# Swapping side chains on a minibinder for a jacalin-like lectin domain

The target is a jacalin-like lectin domain from Camelineae.

Target sequence: MAFRMSRDHADFVAHGGTEWDDGAFVNVKKIKIFHDWAGITLVQFDYIDGTGAIVSGLDHGRVPVEGARAEFWLRDDEYITIVTAFGGYCVRKIEFITNKRTFDFGVEAADPEYFARREAREALTYELPATYGDMGRPIVGFHGKSGIHYLHELGVYFR

Starting binder: MEELKRKVVNGIEVTLLRAVTPRDLAIANYFVRQRDADDPDGRVIDGLFKTGRAARAAYDAATR

Predicted starting complex, target first:
């Protein structure tokens, strides 16, 4: 039985967007992420089900006009133990930690020499990263909330 | 996809690719792909480009 986890606070209205839910599976097999200059625009996950078949989740979001894509394949003995979503109103970067390695993808920090954004940060709302981890328990499914252009929330299912 | 150029720099394989299938063309006309040279099952990161000029410039920067 899988356990669905989301952010502590039910503030989805503050972020906007439409909820989606892939459900839970035996494991995650492939991660596909697109981002543009500002944030994550699309996530898509392949899973393996109880019969051993690969199940592709829906694309959640849009292919950007300009940007980048990463694809990451999990090995047969590999599983995700921690997921962290970084950003504020829009998810900007996602980190995956498995029993074997760490992978992240998204918008890197701006040039630190332009600290007008530091002073503006005190005037802007910052959100703590959403981190999902439970003593090495495998993450076996994803759900989230997506707007027209960006991912707004990412949640998980634990085995 | 059609491979136009390839180089390994500091353990990273960088490939300049032209999309040829409808599936790939729905994403971008050109890709600049990076992956670990000795991990064929590792992650693949693609820069996405509309023009060959922009893709070639990104390839040149990544292989400098």
């Amino acid at each position: 039985m899988a356990f669905r986890m989301s952010r502590d606070h039910a503030d989805f209205v503050a972020h906007g967007g439409t909820e989606w839910d892939d459900g839970a599976f035996v494991n995650v097999k492939k991660i596909k992420i697109f981002h543009d200059w500002a944030g994550i625009t699309l996530v898509q996950f392949d899973y393996i089900d109880g019969t051993g078949a690969i199940v592709s989740g829906l694309d959640h979001g849009r292919v950007p006009v300009e940007g980048a894509r990463a694809e990451f394949w999990l090995r047969d003995d590999e599983y995700i133990t921690i997921v962290t979503a970084f950003g504020g109103y829009c998810v900007r970067k996602i980190e995956f930690i498995t029993n074997k390695r760490t992978f992240d993808f998204g918008v890197e920090a701006a040039d630190p020499e332009y600290f007008a954004r530091r002073e503006a940060r005190e005037a802007l709302t910052y959100e703590l990263p959403a981190t999902y981890g439970d003593m090495g328990r495998p993450i076996v499914g994803f759900h989230g909330k997506s707007g027209i252009h960006y991912l707004h929330e990412l949640g998980v299912y634990f085995r | 996809m059609e491979e136009l150029k390839r180089k390994v720099v500091n353990g990273i394989e960088v490939t300049l690719l032209r999309a040829v299938t409808p599936r790939d063309l729905a994403i971008a006309n050109y890709f600049v792909r990076q992956r670990d040279a000795d991990d064929p099952d590792g992650r693949v990161i693609d820069g996405l480009f509309k023009t060959g000029r922009a893709a070639r410039a990104a390839y040149d920067a990544a292989t400098r």

Every structure and binding effect here is a computer model's prediction, not a measurement.

## Mutant 1

Do Phe31Leu and Leu48Phe make the binder less sticky?

Prediction: Yes, far less, so the starting design remains the incumbent, the best so far and the base for the next mutant.

Binder Leu48, on strand 4, packs against target Phe34, Gly67 and Ala68, while binder Phe31 only grazes target Arg69. The mutant has no reliable pose. An aromatic ring may crowd position 48, though either swap could be responsible.

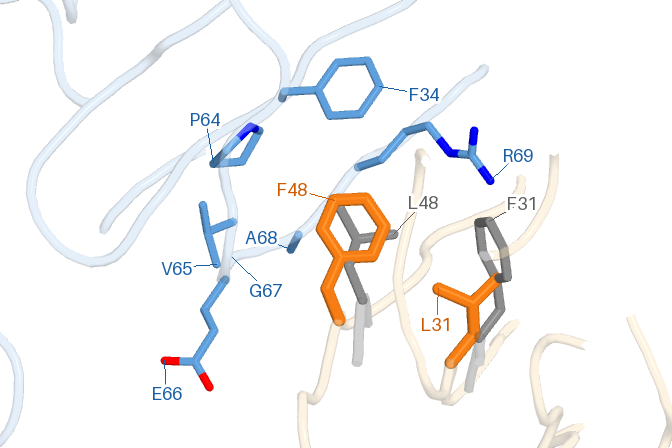
Leu48Phe and Phe31Leu near target Phe34, Gly67, Ala68 and Arg69, with old side chains gray, new ones orange and target residues blue. These views use one predicted model apiece and draw its polar contacts as dashes; a bond that most other predictions lack is treated as absent in the text.

## Mutant 2

Were the binder to carry Leu48Ile, how would it fare?

Prediction: Likely worse than the incumbent.

Isoleucine keeps the backbone hydrogen bond to target Gly67 and still touches Phe34, but trades Ala68 for Pro64 and Glu66. The two side chains are equally large, so branching shape probably matters here.

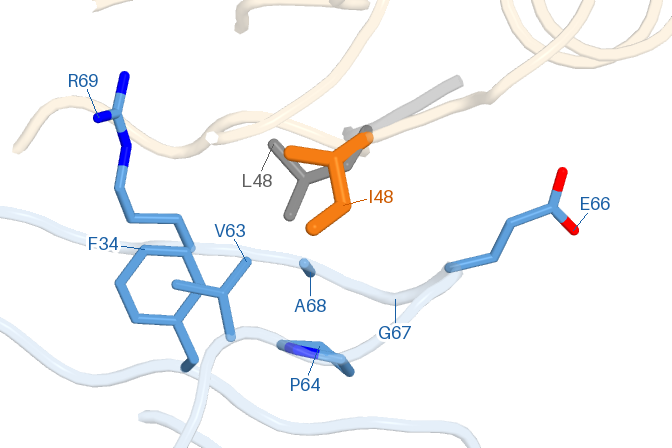
Leu48Ile beside target Phe34, Pro64, Glu66, Gly67 and Ala68.

## Mutant 3

What should Asp41Pro, Arg43Glu and Val44Phe do to binding strength?

Prediction: Probably weaken it.

Binder loop residue 43 gains a salt bridge to target Arg101 and a hydrogen bond to Trp73, but leaves Phe103. Binder residue 44 shifts its packing from target Trp73 to Arg69 and Glu71, and Pro41 loses aspartate's faint contacts. The new polar bonds may not repay the lost aromatic packing.

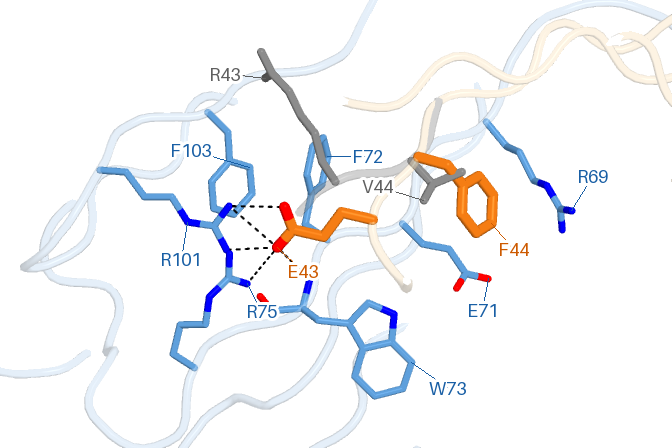
Arg43Glu and Val44Phe near target Glu71, Trp73, Arg101 and Phe103.

## Mutant 4

Where does the mutant with Arg33Gln and Leu48Ala land relative to the incumbent?

Prediction: Far below it.

No dependable pose emerges. Glutamine removes a positive charge from binder strand 3, near target Arg69, which seems harmless. The likelier culprit is alanine, too short to replace leucine's packing against target Phe34.

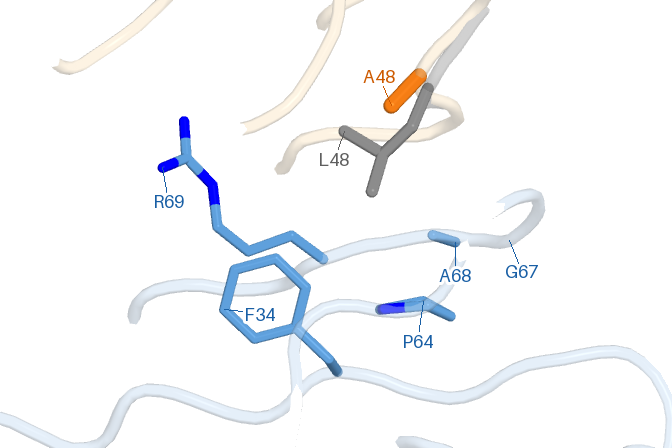
Leu48Ala overlaid on the earlier pose, near target Phe34, Gly67 and Ala68.

## Mutant 5

Does Arg33Glu alone make the binder less sticky?

Prediction: Yes, less sticky.

Reversing the charge might seem to invite a salt bridge with target Arg69, but binder Glu33 finds no lasting partner. Elsewhere, binder Asp41 gains packing on target Arg75. These contacts leave the decline unexplained.

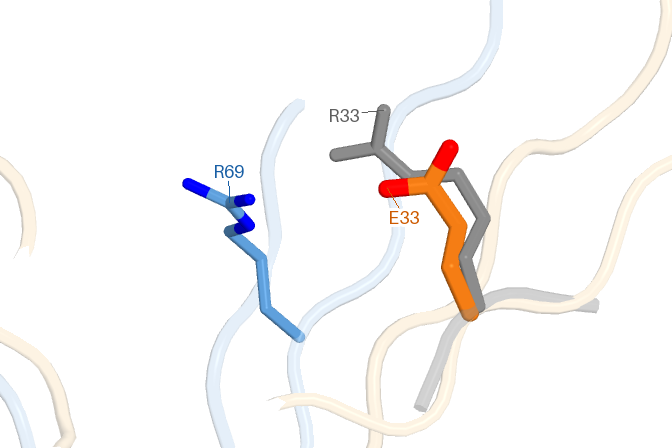
Arg33Glu with target Arg69.

## Mutant 6

How would a binder carrying Ile27Trp fare?

Prediction: Likely far worse than the incumbent.

From the binder's first helix, Ile27 packs on target Phe34 and Val63. With tryptophan, the model cannot place the binder convincingly. This hydrophobic patch probably lacks room for the double ring.

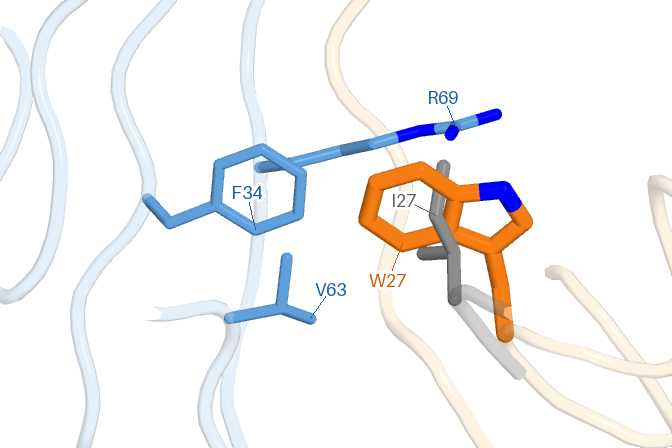
Ile27Trp near target Phe34, Val63 and Arg69.

## Mutant 7

What would you expect Val14Ile to do to binding?

Prediction: Probably strengthen it, making this the new incumbent.

Neither side chain at this strand 2 position steadily touches the target. However, binder Gly42 gains a backbone hydrogen bond to target Trp73. The extra carbon may act indirectly, by adjusting the binder's own packing.

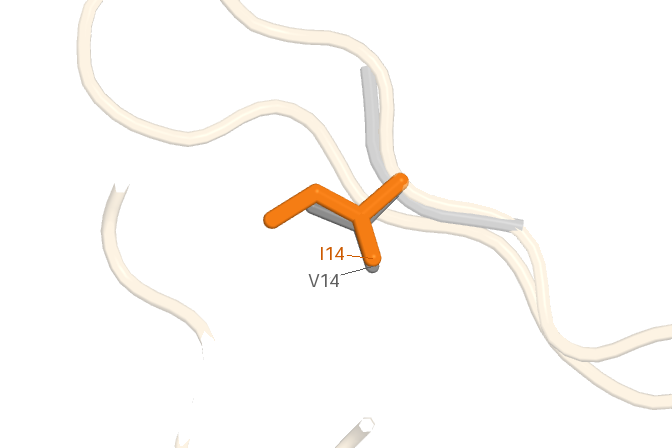
Val14Ile, with no target residue close enough to draw.

## Mutant 8

Where does the mutant with Arg43His, Leu48Lys and Phe49Ala land?

Prediction: Far below the incumbent.

Binder Arg43 had packed on target Phe72, and binder Phe49 had brushed Glu66. Now no trustworthy pose remains. Lysine at 48 brings a charge to the hydrophobic Phe34 patch, a plausible cause, though the three swaps cannot be separated.

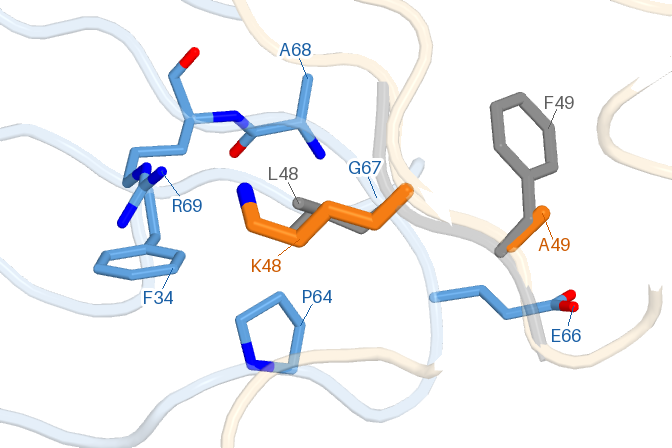
Leu48Lys and Phe49Ala overlaid on the earlier pose, near target Phe34, Glu66 and Gly67.

## Mutant 9

Is the binder less sticky with Arg64Ala?

Prediction: No, about equally sticky, and the swap is not kept.

The binder's last residue makes no stable target contact as arginine or alanine, so there is presumably little to lose.

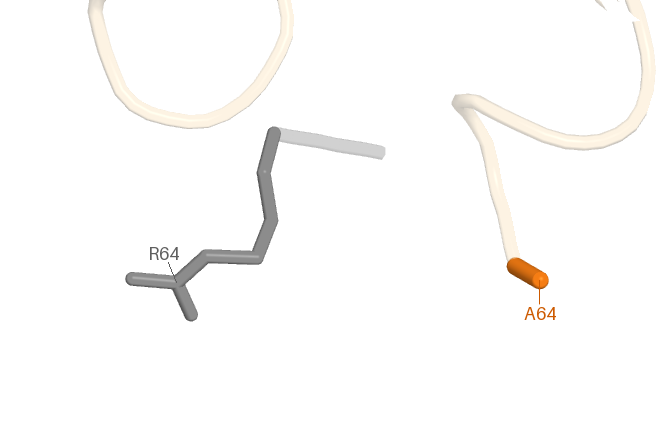
Arg64Ala, with the old binder overlaid on the new pose and no target residue close enough to draw.

## Mutant 10

Were the binder to carry Val20Thr, Arg33Gln and Arg43Pro, how would it fare?

Prediction: Likely better than the incumbent, and all three swaps are kept.

Binder Pro43 packs on target Phe72 and Phe103, where arginine in the incumbent reached only Phe72. Gln33 removes the like charge near target Arg69, and position 20 stays out of contact.

Binder Gly42 loses its hydrogen bond, but Asp41 now packs and forms a salt bridge with target Arg75, while its backbone bonds to Arg101. Proline may stiffen the loop into a useful shape, although no swap can take sole credit.

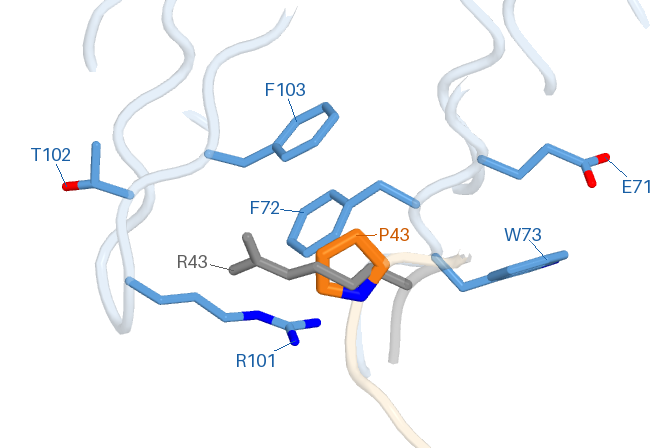
Arg43Pro near target Phe72, Arg101 and Phe103.

## Mutant 11

What should Asp41Glu, Ile45Lys and Lys50Arg do to binding strength?

Prediction: Probably weaken it.

Binder Glu41 keeps the salt bridge to target Arg75 but loses the packing. Lys45 holds target Phe105 but not Ala70, and Arg50 lets go of Val65. Binder Ile27 and Leu48 also lose some packing, suggesting a generally looser fit.

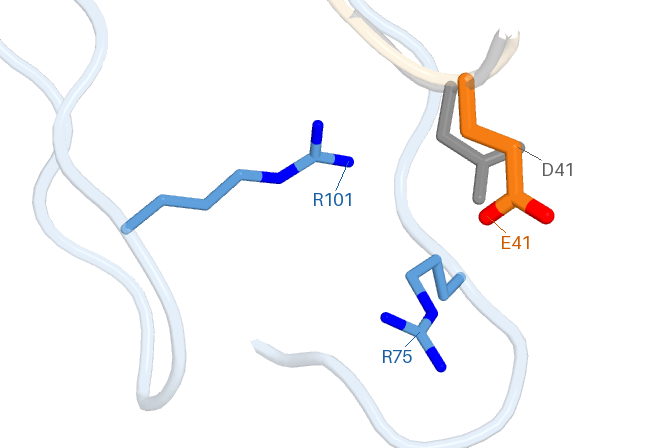
Asp41Glu beside target Arg75 and Arg101.

## Mutant 12

Where does the mutant with Val32Ile, Asp41Asn and Val44Thr land?

Prediction: Far below the incumbent.

Neutral Asn41 gives up the binder aspartate's bonds to target Arg75 and Arg101. Polar Thr44 keeps its backbone bond to target Glu71 but stops packing on Trp73. Position 32 stays out of contact. Losing both a charge pair and a hydrophobic contact probably explains the drop.

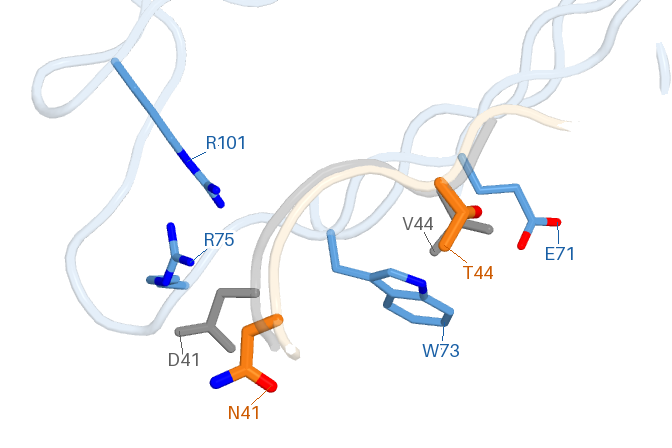
Val44Thr and Asp41Asn near target Glu71, Trp73, Arg75 and Arg101.

## Mutant 13

Do Phe31Trp, Asp46Gln and Lys50Phe make the binder less sticky?

Prediction: Yes, much less.

Binder Asp46 holds target Arg69 through both a backbone hydrogen bond and a salt bridge, and glutamine cannot supply that charge. Larger rings also replace binder Phe31, near Arg69, and Lys50, against target Val65. Without a credible pose, the cause stays uncertain.

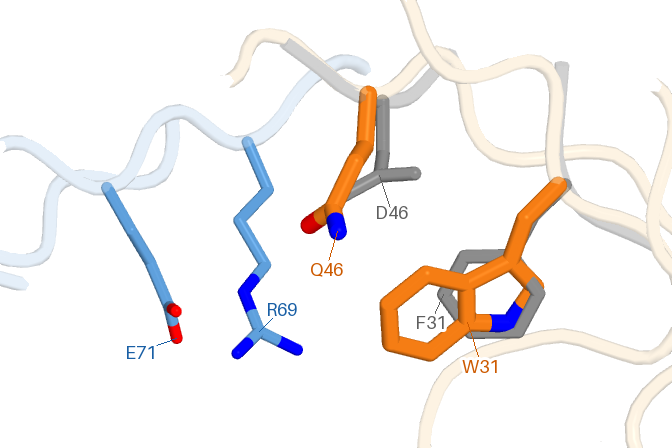
Asp46Gln and Phe31Trp near target Arg69 and Glu71.

## Mutant 14

How would a binder carrying Asp41Glu, Val44Met and Asp46Arg fare?

Prediction: Likely far worse than the incumbent.

No reliable pose is found. Binder Arg46 could in principle pair with target Glu71, but it probably turns the attraction to Arg69 into repulsion. Longer side chains facing target Arg75 and Trp73 may add to the cost.

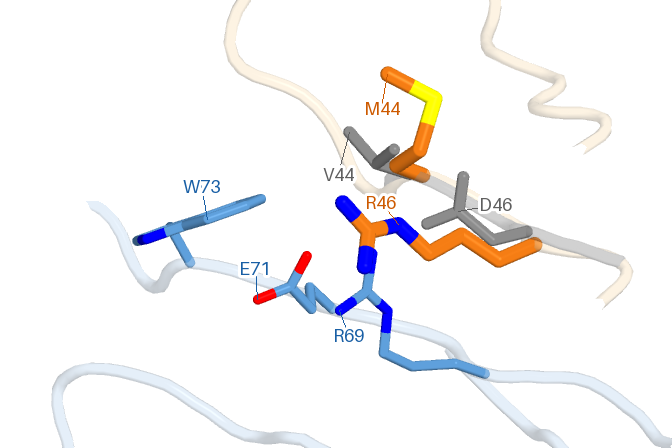
Asp46Arg and Val44Met overlaid on the earlier pose, near target Arg69, Glu71 and Trp73.

## Mutant 15

What would you expect Lys7Glu and Leu17Phe to do to binding?

Prediction: Probably strengthen it, and both swaps join the incumbent.

These positions, on binder strands 1 and 2, have no steady target contact before or after. Binder Leu48 even loses its touch on target Pro64, so the contacts do not account for the gain.

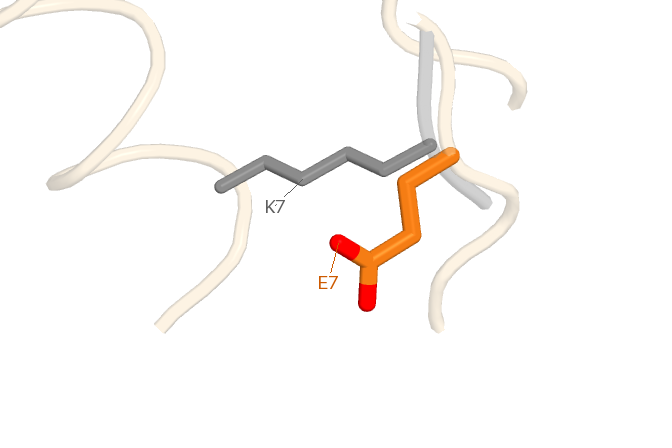
Lys7Glu, with no target residue close enough to draw.

## Mutant 16

Where does the mutant with Asp41Glu and Gly42Gln land?

Prediction: Far below the incumbent.

Binder Glu41 preserves aspartate's contacts with target Arg75 and Arg101, while Gln42, like glycine, only skims the target. The contacts reveal little. The loop may need a backbone shape that glycine adopts most easily.

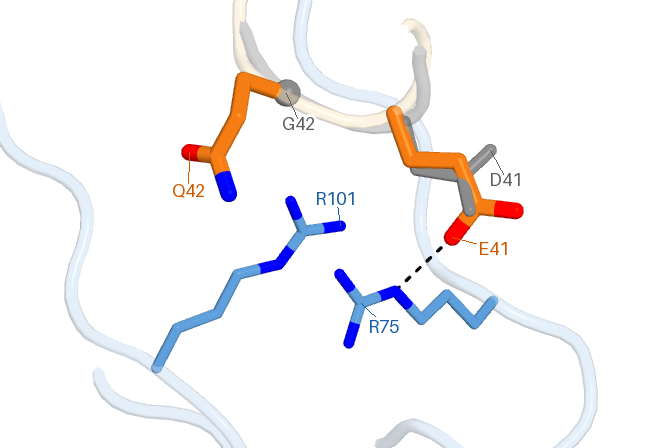
Asp41Glu and Gly42Gln beside target Arg75 and Arg101.

## Mutant 17

Is the binder less sticky with Asp41Thr and Gly42Glu?

Prediction: Yes, less sticky.

Binder Thr41 trades the salt bridge to target Arg75 for a hydrogen bond, while Glu42 gains salt bridges to both Arg75 and Arg101. Losing glycine may outweigh those gains, but it was never replaced without also changing Asp41.

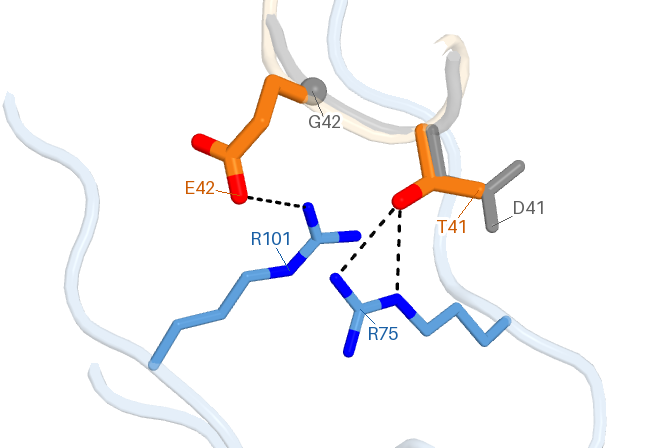
Asp41Thr and Gly42Glu beside target Arg75 and Arg101.

## What this target wants

The best design is mutant 15, predicted to bind far better than the start, with a confidently modelled interface. It carries Lys7Glu, Val14Ile, Leu17Phe, Val20Thr, Arg33Gln and Arg43Pro.

Final binder: MEELKREVVNGIEITLFRATTPRDLAIANYFVQQRDADDPDGPVIDGLFKTGRAARAAYDAATR

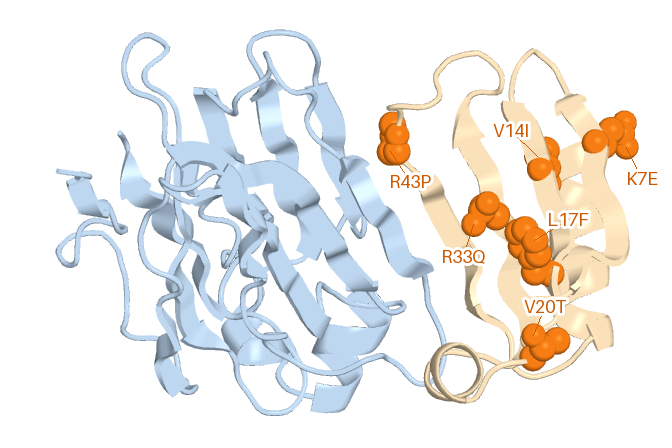
The final complex, with the target pale blue, the binder pale orange and changed side chains as orange spheres.

The predictions favor a binder strand whose residues 44, 46 and 48 make backbone hydrogen bonds to target Glu71, Arg69 and Gly67. Around it, they favor modestly sized hydrophobic side chains: binder Ile27 and Leu48 on target Phe34, Pro43 on Phe72 and Phe103, Val44 on Trp73, and Ile45 on Ala70 and Phe105. Aspartates suit the target's arginines, with binder Asp46 meeting Arg69, and Asp39 and Asp41 meeting Arg75 and Arg101.

The clearest things to avoid are tryptophan at binder position 27, glutamate at 33 and isoleucine at 48. Combined swaps also argue, less directly, against other replacements for Leu48, polar residues at 44 or 45, and giving up Asp41, Gly42 or Asp46. New salt bridges do not guarantee a better prediction, and positions away from the interface can improve one.